User: What surface does this nanobody cover on its target, a DUF2384 domain-containing protein from Saprospiraceae? Here are the two chains, numbered sequentially.
Target: MVSNKQLIAAVEDQDVMRLVDIARKGLLYSTFEVLASYLAFTQNEWSHFLNTTVRTLQRYKKDKKPLPQPISERIIQIQMIYQLGLDVFDDQASFDQWLNMKSIALGGRKPKDLLDSSFGIEVVKDELNRIEYGLFA
Starting nanobody: QVQLVETGGGLVQPGGSLKLSCAASGSTFGIFAMGWYRQAPGKQRELVATMKRSGRTNSEDSVKGRFTISRDNAKNTVYLQMNSLKPEDTAVYYCNARVYGKTTKDYWGQGTQVTVSS

Here is the predicted structure of the unmutated complex.
Amino acid sequence: MVSNKQLIAAVEDQDVMRLVDIARKGLLYSTFEVLASYLAFTQNEWSHFLNTTVRTLQRYKKDKKPLPQPISERIIQIQMIYQLGLDVFDDQASFDQWLNMKSIALGGRKPKDLLDSSFGIEVVKDELNRIEYGLFA
Amino acid sequence: QVQLVETGGGLVQPGGSLKLSCAASGSTFGIFAMGWYRQAPGKQRELVATMKRSGRTNSEDSVKGRFTISRDNAKNTVYLQMNSLKPEDTAVYYCNARVYGKTTKDYWGQGTQVTVSS
């Protein structure tokens, strides 16, 4: 089973083939729970991002079964976005604030509200990269 | 949960050089930035230079071109190369590590004295 250190290392190294393998095997709820303890999202927000319910997530915790591939992939995608955000912004509070602010660049949407979709995540990633280029341009 | 140990301070003449080192140990996987602050007698602690996990750096304007932050391959040790040292650089230099979580946590080393004097 994959530890949080191994997952975070694969994300940092952008080791896409390893991340594919991890997602296909599925994350244990315990691995997700440790990861979630470092991120500033509520359990309700997580259920929204993962397109599921808090009750369903608690069932996976109780049964100690791997999370389904789509849920595991979304957890990895959220971790990747968060790592990018922490790189772009000076501190976590600034990035968390940005996630919660409506943005003209995003059509008046909050970046956080786009994290329930792979297309939305790509839009947020593109905006973070644009912010980084603007800081150096 | 994160321990930081600074080394490399000392006495140096104006125009001289020193290299500071800070090793992090413990629960290091949540560190997203490491860096250096300094505190001169009677002054507030101020930022000198930081490095993000990606390698992106930021530094105070007064030290740009003179001080360079770098790190080891494992990304758990940061260095501060200090060149063209001036008496006003005299301070206790503190290593900092920023750890993400529900709230950001800052960890600090004990500090190392740098003295620039004839």

Model: It covers a mostly helical face with three features. Target residues Y38, L39, Y82 and L86 offer greasy and aromatic surface; E12, D87, D91 and E132 offer negative charge; and the stretch from L86 to Q92 exposes backbone that side chains can hydrogen-bond. Every outcome here is a structure prediction model's reading of the interface, not a laboratory measurement. The reference is the best design so far, beginning with the starting one.

User: Round 1 makes two replacements in CDR3: R to N at position 98 and G to E at position 101. R98 forms a salt bridge with target D91, while G101 hydrogen-bonds through its backbone to Y38 and Q92. Does the binder bind the target better with this pair?

Model: No, far worse, by prediction, so the reference stays. The model finds no reliable placement for either new residue. One likely factor is that asparagine has no charge to pair with D91, but the two changes can't be separated.

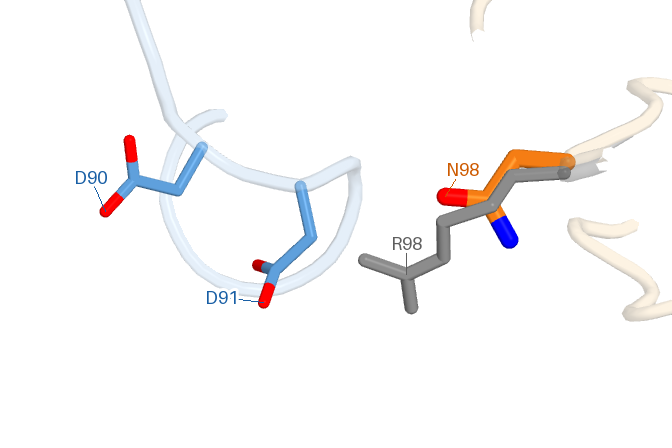
R98N, with the old side chain gray, the new one orange and target residues D90 and D91 blue, laid onto the earlier design's pose. These views use one predicted model apiece and draw its polar contacts as dashes; the text counts only contacts that most of the models share.

User: Round 2 tries G to S at position 101 alone, at the same backbone contacts with Y38 and Q92. Is it likely to be harmful to binding?

Model: Yes, likely harmful, in the model's view; the reference is unchanged. Serine's contacts can't be read with confidence. Since this is a single replacement, the loss belongs to it, and perhaps even a small side chain is too much here.

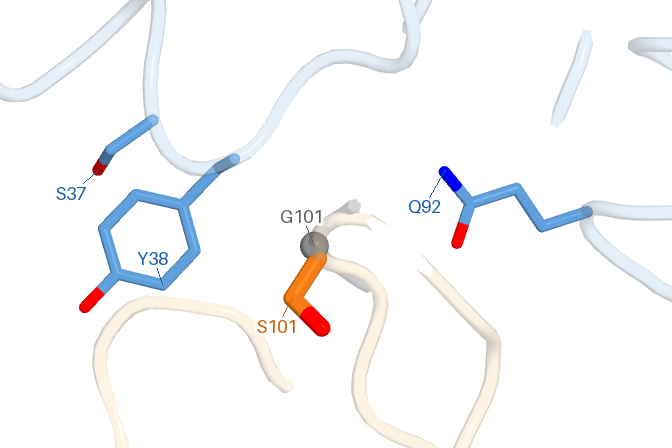
G101S beside target residues S37, Y38 and Q92.

User: Round 3 pairs G to Q at position 101 with K to Y at position 102. The K102 side chain hydrogen-bonds to the backbone of target A36, L39 and F41 and lies against S37. Would the pair likely compromise the hold of the binder on the target?

Model: Yes, the predicted hold is badly compromised, and the reference stays. Neither new side chain gets a trustworthy position. Tyrosine lacks lysine's long, charged chain, which may matter, though glutamine changes at the same time.

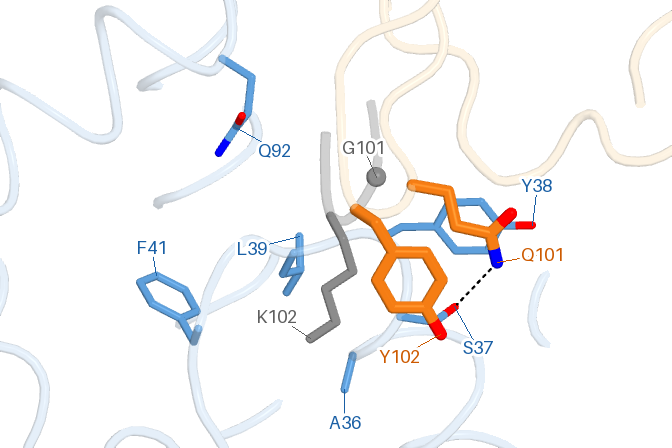
G101Q and K102Y near target residues A36, S37, Y38, L39, F41 and Q92.

User: Round 4 isolates position 102, with K to W. The lysine has the same contacts as before. Does the binder bind better with tryptophan?

Model: No, the prediction is far worse, and the reference stays. The model can't place the tryptophan dependably. Here one replacement accounts for the drop: a bulky ring probably can't stand in for a slim, charged side chain that reaches several backbone groups.

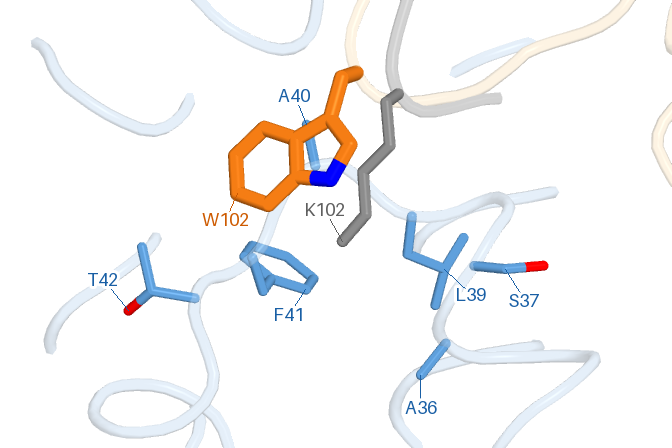
K102W near target residues S37, L39, F41 and T42.

User: Round 5 changes F to Y at position 32 in CDR1 and R to K at position 56 in CDR2. F32 packs against target L86 and D91. The R56 side chain hydrogen-bonds to the backbone of D87 and V88 and rests on V88 and F136. Is this pair likely to be harmful?

Model: No, likely beneficial, so both replacements enter the reference. In the model, Y32 keeps its packing, adds Q92, and hydrogen-bonds to that residue's backbone. K56 keeps the bond to D87's backbone and gains a salt bridge with E132. Y100 also picks up packing on Y82 and Q92. The added polar and charged contacts plausibly help, but the pair shares the credit.

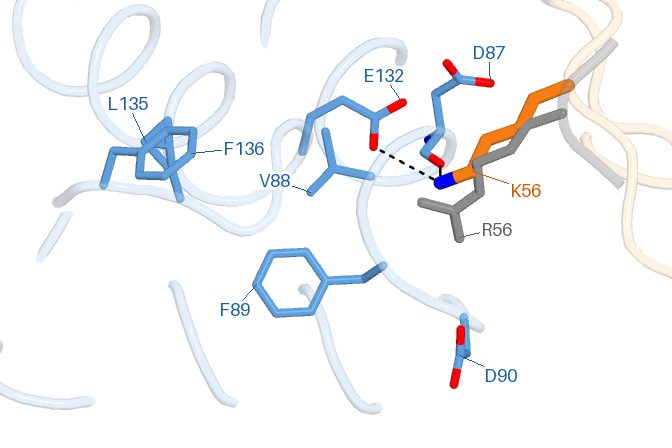
R56K near target residues D87, V88, E132 and F136.

User: Round 6 places P for G at position 30 in CDR1 and D for T at position 103 in CDR3. G30 only grazes target Y38, and T103 only grazes Q92. Would these likely compromise the hold?

Model: Yes, severely, as modelled; the reference remains. P30 does pack on I8 and Y38, but D103 finds no steady partner. Nearby, F29 loses I8 and L35, and Y100 loses L39. Proline's stiffness may disturb the loop, yet these modest losses don't fully explain so large a drop.

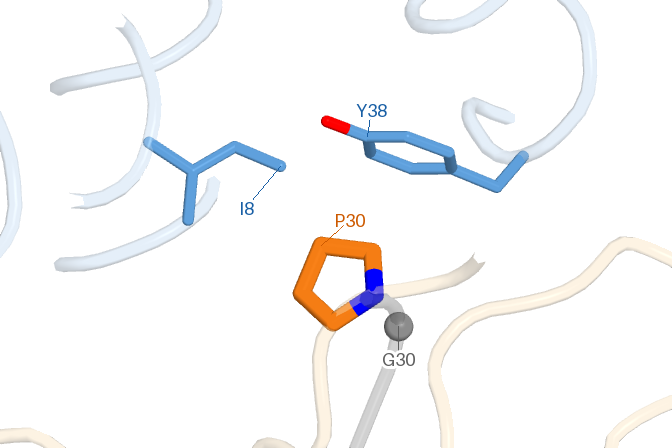
G30P beside target residues I8 and Y38.

User: Round 7 has four replacements: Y to S at position 32, R to S at position 53, K to I at position 102 and T to S at position 103. Y32 has the contacts just described, R53 packs on and forms a salt bridge with target E12, K102 hydrogen-bonds to the backbone of L39 and F41, and T103 grazes Q92. Does the binder bind better?

Model: No, far worse, according to the model, and the reference stays. None of the four settles into a believable contact. The set removes two positive charges and an aromatic ring, a likely cost, though no single replacement can be blamed.

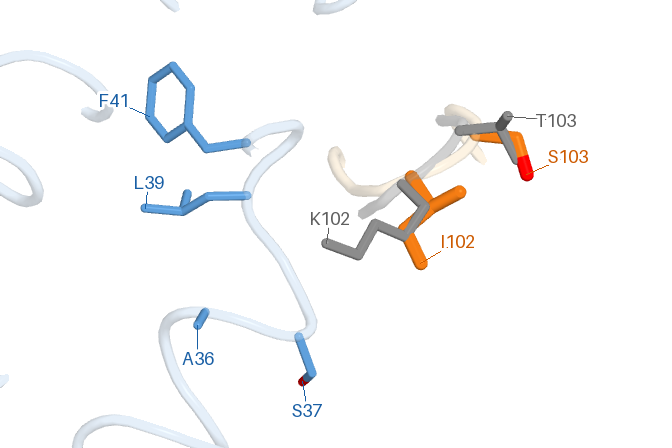
K102I and T103S near target residues A36, S37, L39 and F41, laid onto the earlier design's pose.

User: Round 8 is Y to H at position 100 in CDR3. Y100 packs on target Y38, L39, Y82, L86 and Q92 and hydrogen-bonds to Q79 and Q83. Is histidine likely to be harmful?

Model: No, likely beneficial by prediction, and H100 joins the reference. It touches less: it packs on Y38, L86 and Q92, while its side chain hydrogen-bonds to Y38's backbone. S54 now meets D87 through its backbone rather than its side chain. Histidine is still aromatic and polar, but the contacts don't explain why it should do better.

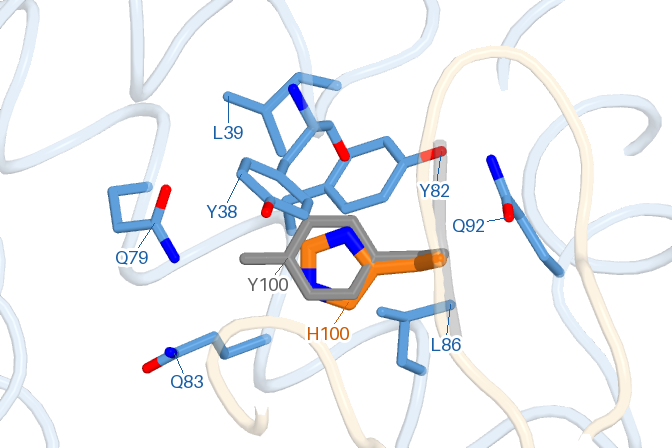
Y100H among target residues Y38, L39, Q79, Y82, Q83, L86 and Q92.

User: Round 9 changes F to V at position 29 in CDR1 and T to P at position 104 in CDR3. F29 packs on target I8 and Y38; T104 hydrogen-bonds to Q92 through both backbone and side chain. Would the pair likely compromise the hold?

Model: Unlikely; the predicted hold tightens, and both replacements are kept in the reference. V29 touches only Y38, and P104 packs on Q92 without hydrogen bonds. In CDR2, K52 gains packing on D87, the S54 side chain bonds to D87 again, and K56 recovers its bond to D87's backbone. K102 loses its bond to L39's backbone. With contacts both won and lost, the cause stays open.

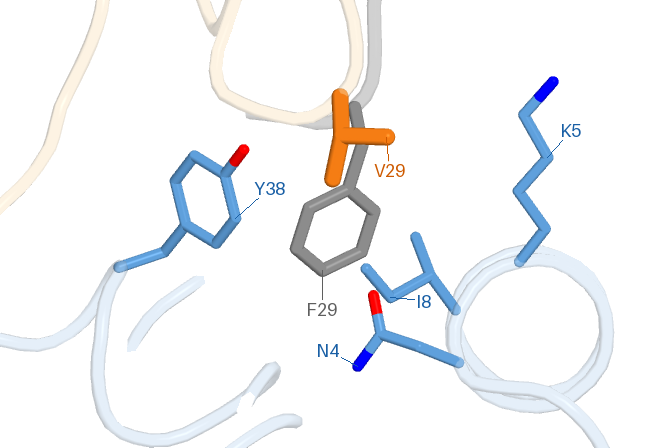
F29V near target residues K5, I8 and Y38.

User: Round 10 combines V to F at position 29, A to K at position 33, H to Y at position 100 and P to E at position 104. V29 touches target Y38, A33 has no steady contact, H100 packs on Y38 and L86 and bonds to Y38's backbone, and P104 packs on Q92. Does the binder bind better?

Model: No, worse, the model suggests, so the reference stays. Several contacts do grow: F29 reaches I8, L35 and Y38, K33 hydrogen-bonds to D90's backbone, and Y100 spreads over Y38, L39, Y82, L86 and Q92 with a bond to Q79. E104 still packs on Q92. Meanwhile K56 loses D87's backbone, K75 its salt bridge with E12, and R98 its bond to D90's backbone. Those losses may outweigh the gains, but the culprit isn't isolated.

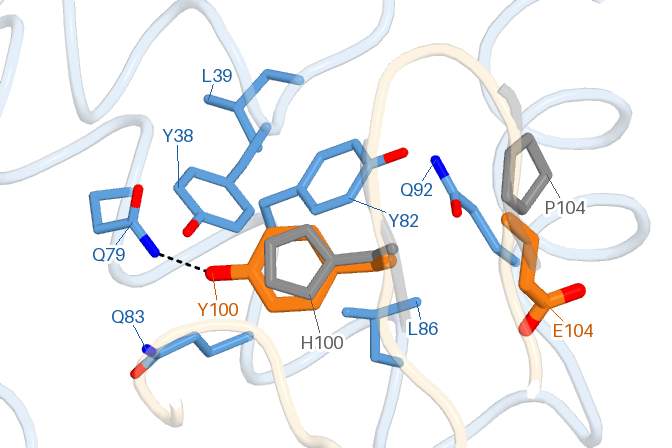
H100Y and P104E near target residues Y38, L39, Q79, Y82, L86 and Q92.

User: Round 11 puts M at positions 52 and 100, replacing K and H. The K52 side chain hydrogen-bonds to the backbone of target L86, D87 and F89 and packs on D87; H100 is as before. Is this likely to be harmful?

Model: Yes, likely very harmful in the model's estimate, and the reference stays. Neither methionine is placed with any certainty. Methionine is uncharged and a poor hydrogen-bonder, so it probably can't replace what K52 does, though the change at 100 may contribute.

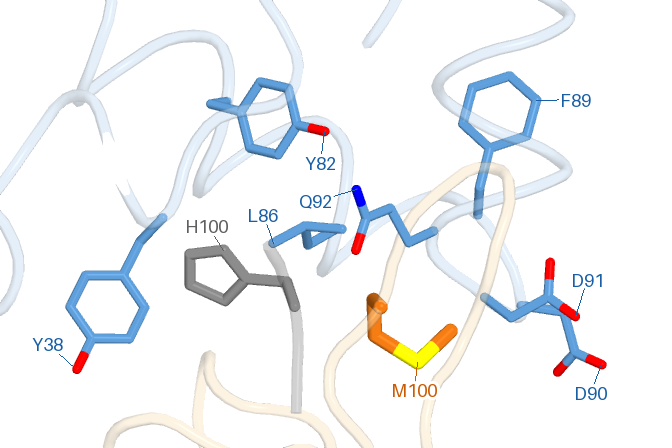
H100M near target residues Y38, Y82, L86 and Q92, laid onto the earlier design's pose.

User: Round 12 brings G to I at position 30, S to A at position 54, V to A at position 99 and G to Q at position 101. G30 grazes target Y38, the S54 side chain bonds to D87, V99 grazes Q92, and G101's backbone bonds to Q92. Would these likely compromise the hold?

Model: Yes, heavily, by prediction; the reference stays. The model leaves all four uncertain. Alanine at 54 can't make serine's side-chain hydrogen bond to D87, one plausible loss among four changes.

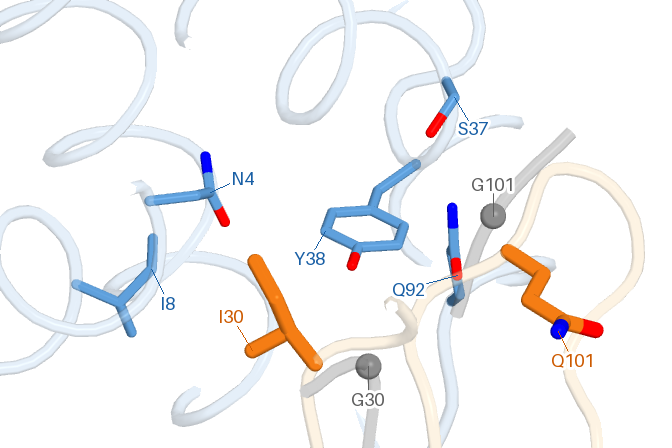
G30I and G101Q near target residues I8, S37, Y38 and Q92.

User: Round 13 is D to N at position 106, late in CDR3, where the aspartate has no steady target contact. Does the binder bind better?

Model: No, about the same, as computed, and the reference keeps D106. N106 touches nothing either, which fits the result. K52 loses its packing on D87 but not its hydrogen bonds.

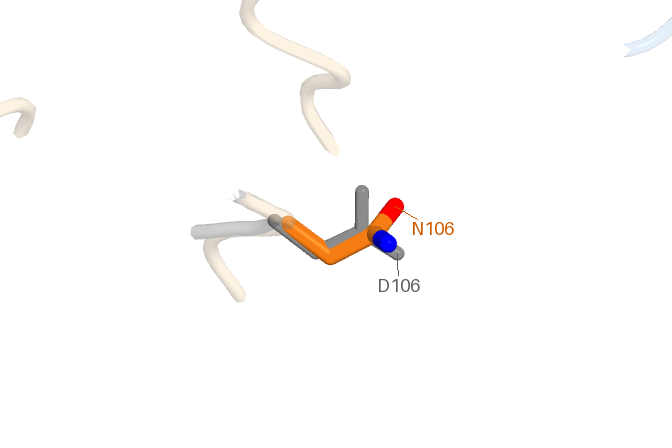
D106N, with no target residue close enough to be drawn.

User: Round 14 swaps R for K at position 53 and R for Y at position 98. R53 packs on and forms a salt bridge with target E12; the R98 side chain hydrogen-bonds to D90's backbone. Is the pair likely to be harmful?

Model: Yes, likely very harmful, on the model's reading, and the reference stays. Neither new contact is dependable. Lysine keeps the positive charge and tyrosine doesn't, so the loss of charge at 98 may matter, but the pair doesn't show which change costs more.

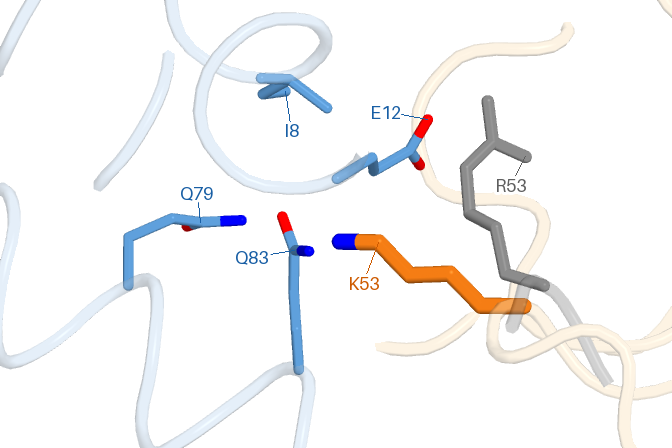
R53K near target residues I8, E12, Q79 and Q83, laid onto the earlier design's pose.

User: Round 15 is K to W at position 52 alone, where the lysine bonds to the backbone of target L86, D87 and F89. Would it likely compromise the hold?

Model: Yes, very much so, in the prediction, and the reference stays. The tryptophan has no clear resting place. This loss does belong to position 52, probably because a large ring can't supply lysine's charged, flexible reach.

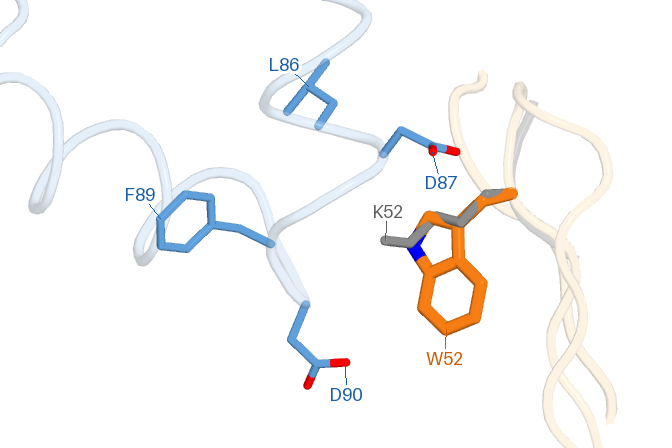
K52W near target residues L86, D87, F89 and D90, laid onto the earlier design's pose.

User: Round 16 joins G to R at position 30, A to K at position 33, H to Y at position 100 and D to N at position 106. G30 grazes target Y38, A33 and D106 have no steady contact, and H100 packs on Y38 and L86 and bonds to Y38's backbone. Does the binder bind better?

Model: Yes, better, the model predicts, and all four enter the reference. R30 packs on Y38, K33 bonds to D90's backbone, and Y100 regains its broad packing and its bond to Q79. K102 now packs on S37 and L39. N106 remains idle, V29 lets go of Y38, and R98 loses D90's backbone. The wider contact may help, but K33 and Y100 also appear in round 10's weaker set, so those two alone don't guarantee a gain.

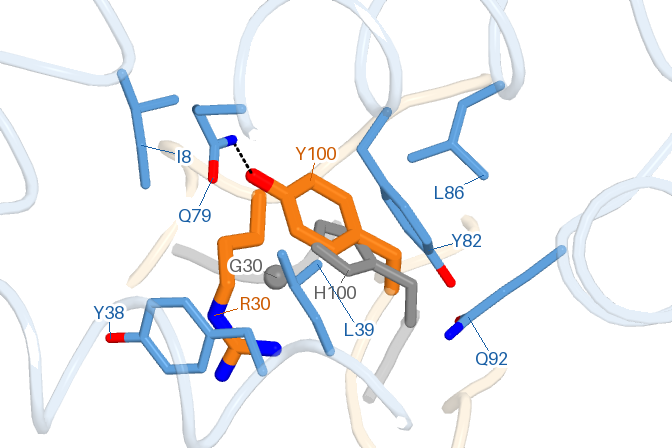
G30R and H100Y near target residues I8, Y38, L39, Q79, Y82, L86 and Q92.

User: Which design is the overall best?

Model: The one from round 16, predicted to be far better than the start.
Final nanobody: QVQLVETGGGLVQPGGSLKLSCAASGSTVRIYKMGWYRQAPGKQRELVATMKRSGKTNSEDSVKGRFTISRDNAKNTVYLQMNSLKPEDTAVYYCNARVYGKTPKNYWGQGTQVTVSS

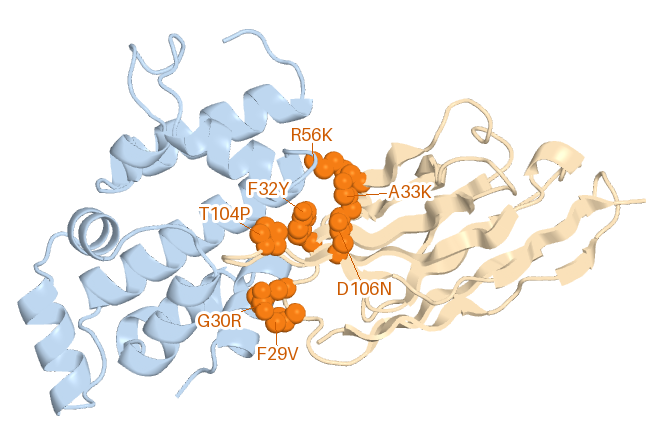
The whole final complex, with the target pale blue, the binder pale orange and the side chains that differ from the start shown as orange spheres.

User: So what does this target want from a binder?

Model: The predictions favor positive, flexible side chains around its acidic and backbone-exposing edge. K52 is the clearest case: it holds the backbone of L86, D87 and F89, and tryptophan alone there is costly. R53 and K75 pair with E12, and K56 with D87 and E132. K102 also needs to stay lysine; tryptophan alone fails there, and tyrosine and isoleucine appear only in losing sets.

The greasy centre around Y38, Y82 and L86 suits an aromatic residue with some polarity at position 100. Tyrosine and histidine both serve, depending on the background. Y32 does a similar job beside L86 and Q92.

Position 101 favors glycine, since even serine is predicted to hurt. Keeping R98 looks prudent, though its replacements were never tested alone. Added acids at 101, 103 and 104 occur only in losing sets, a reason for caution rather than proof. Position 106 is free to vary between aspartate and asparagine.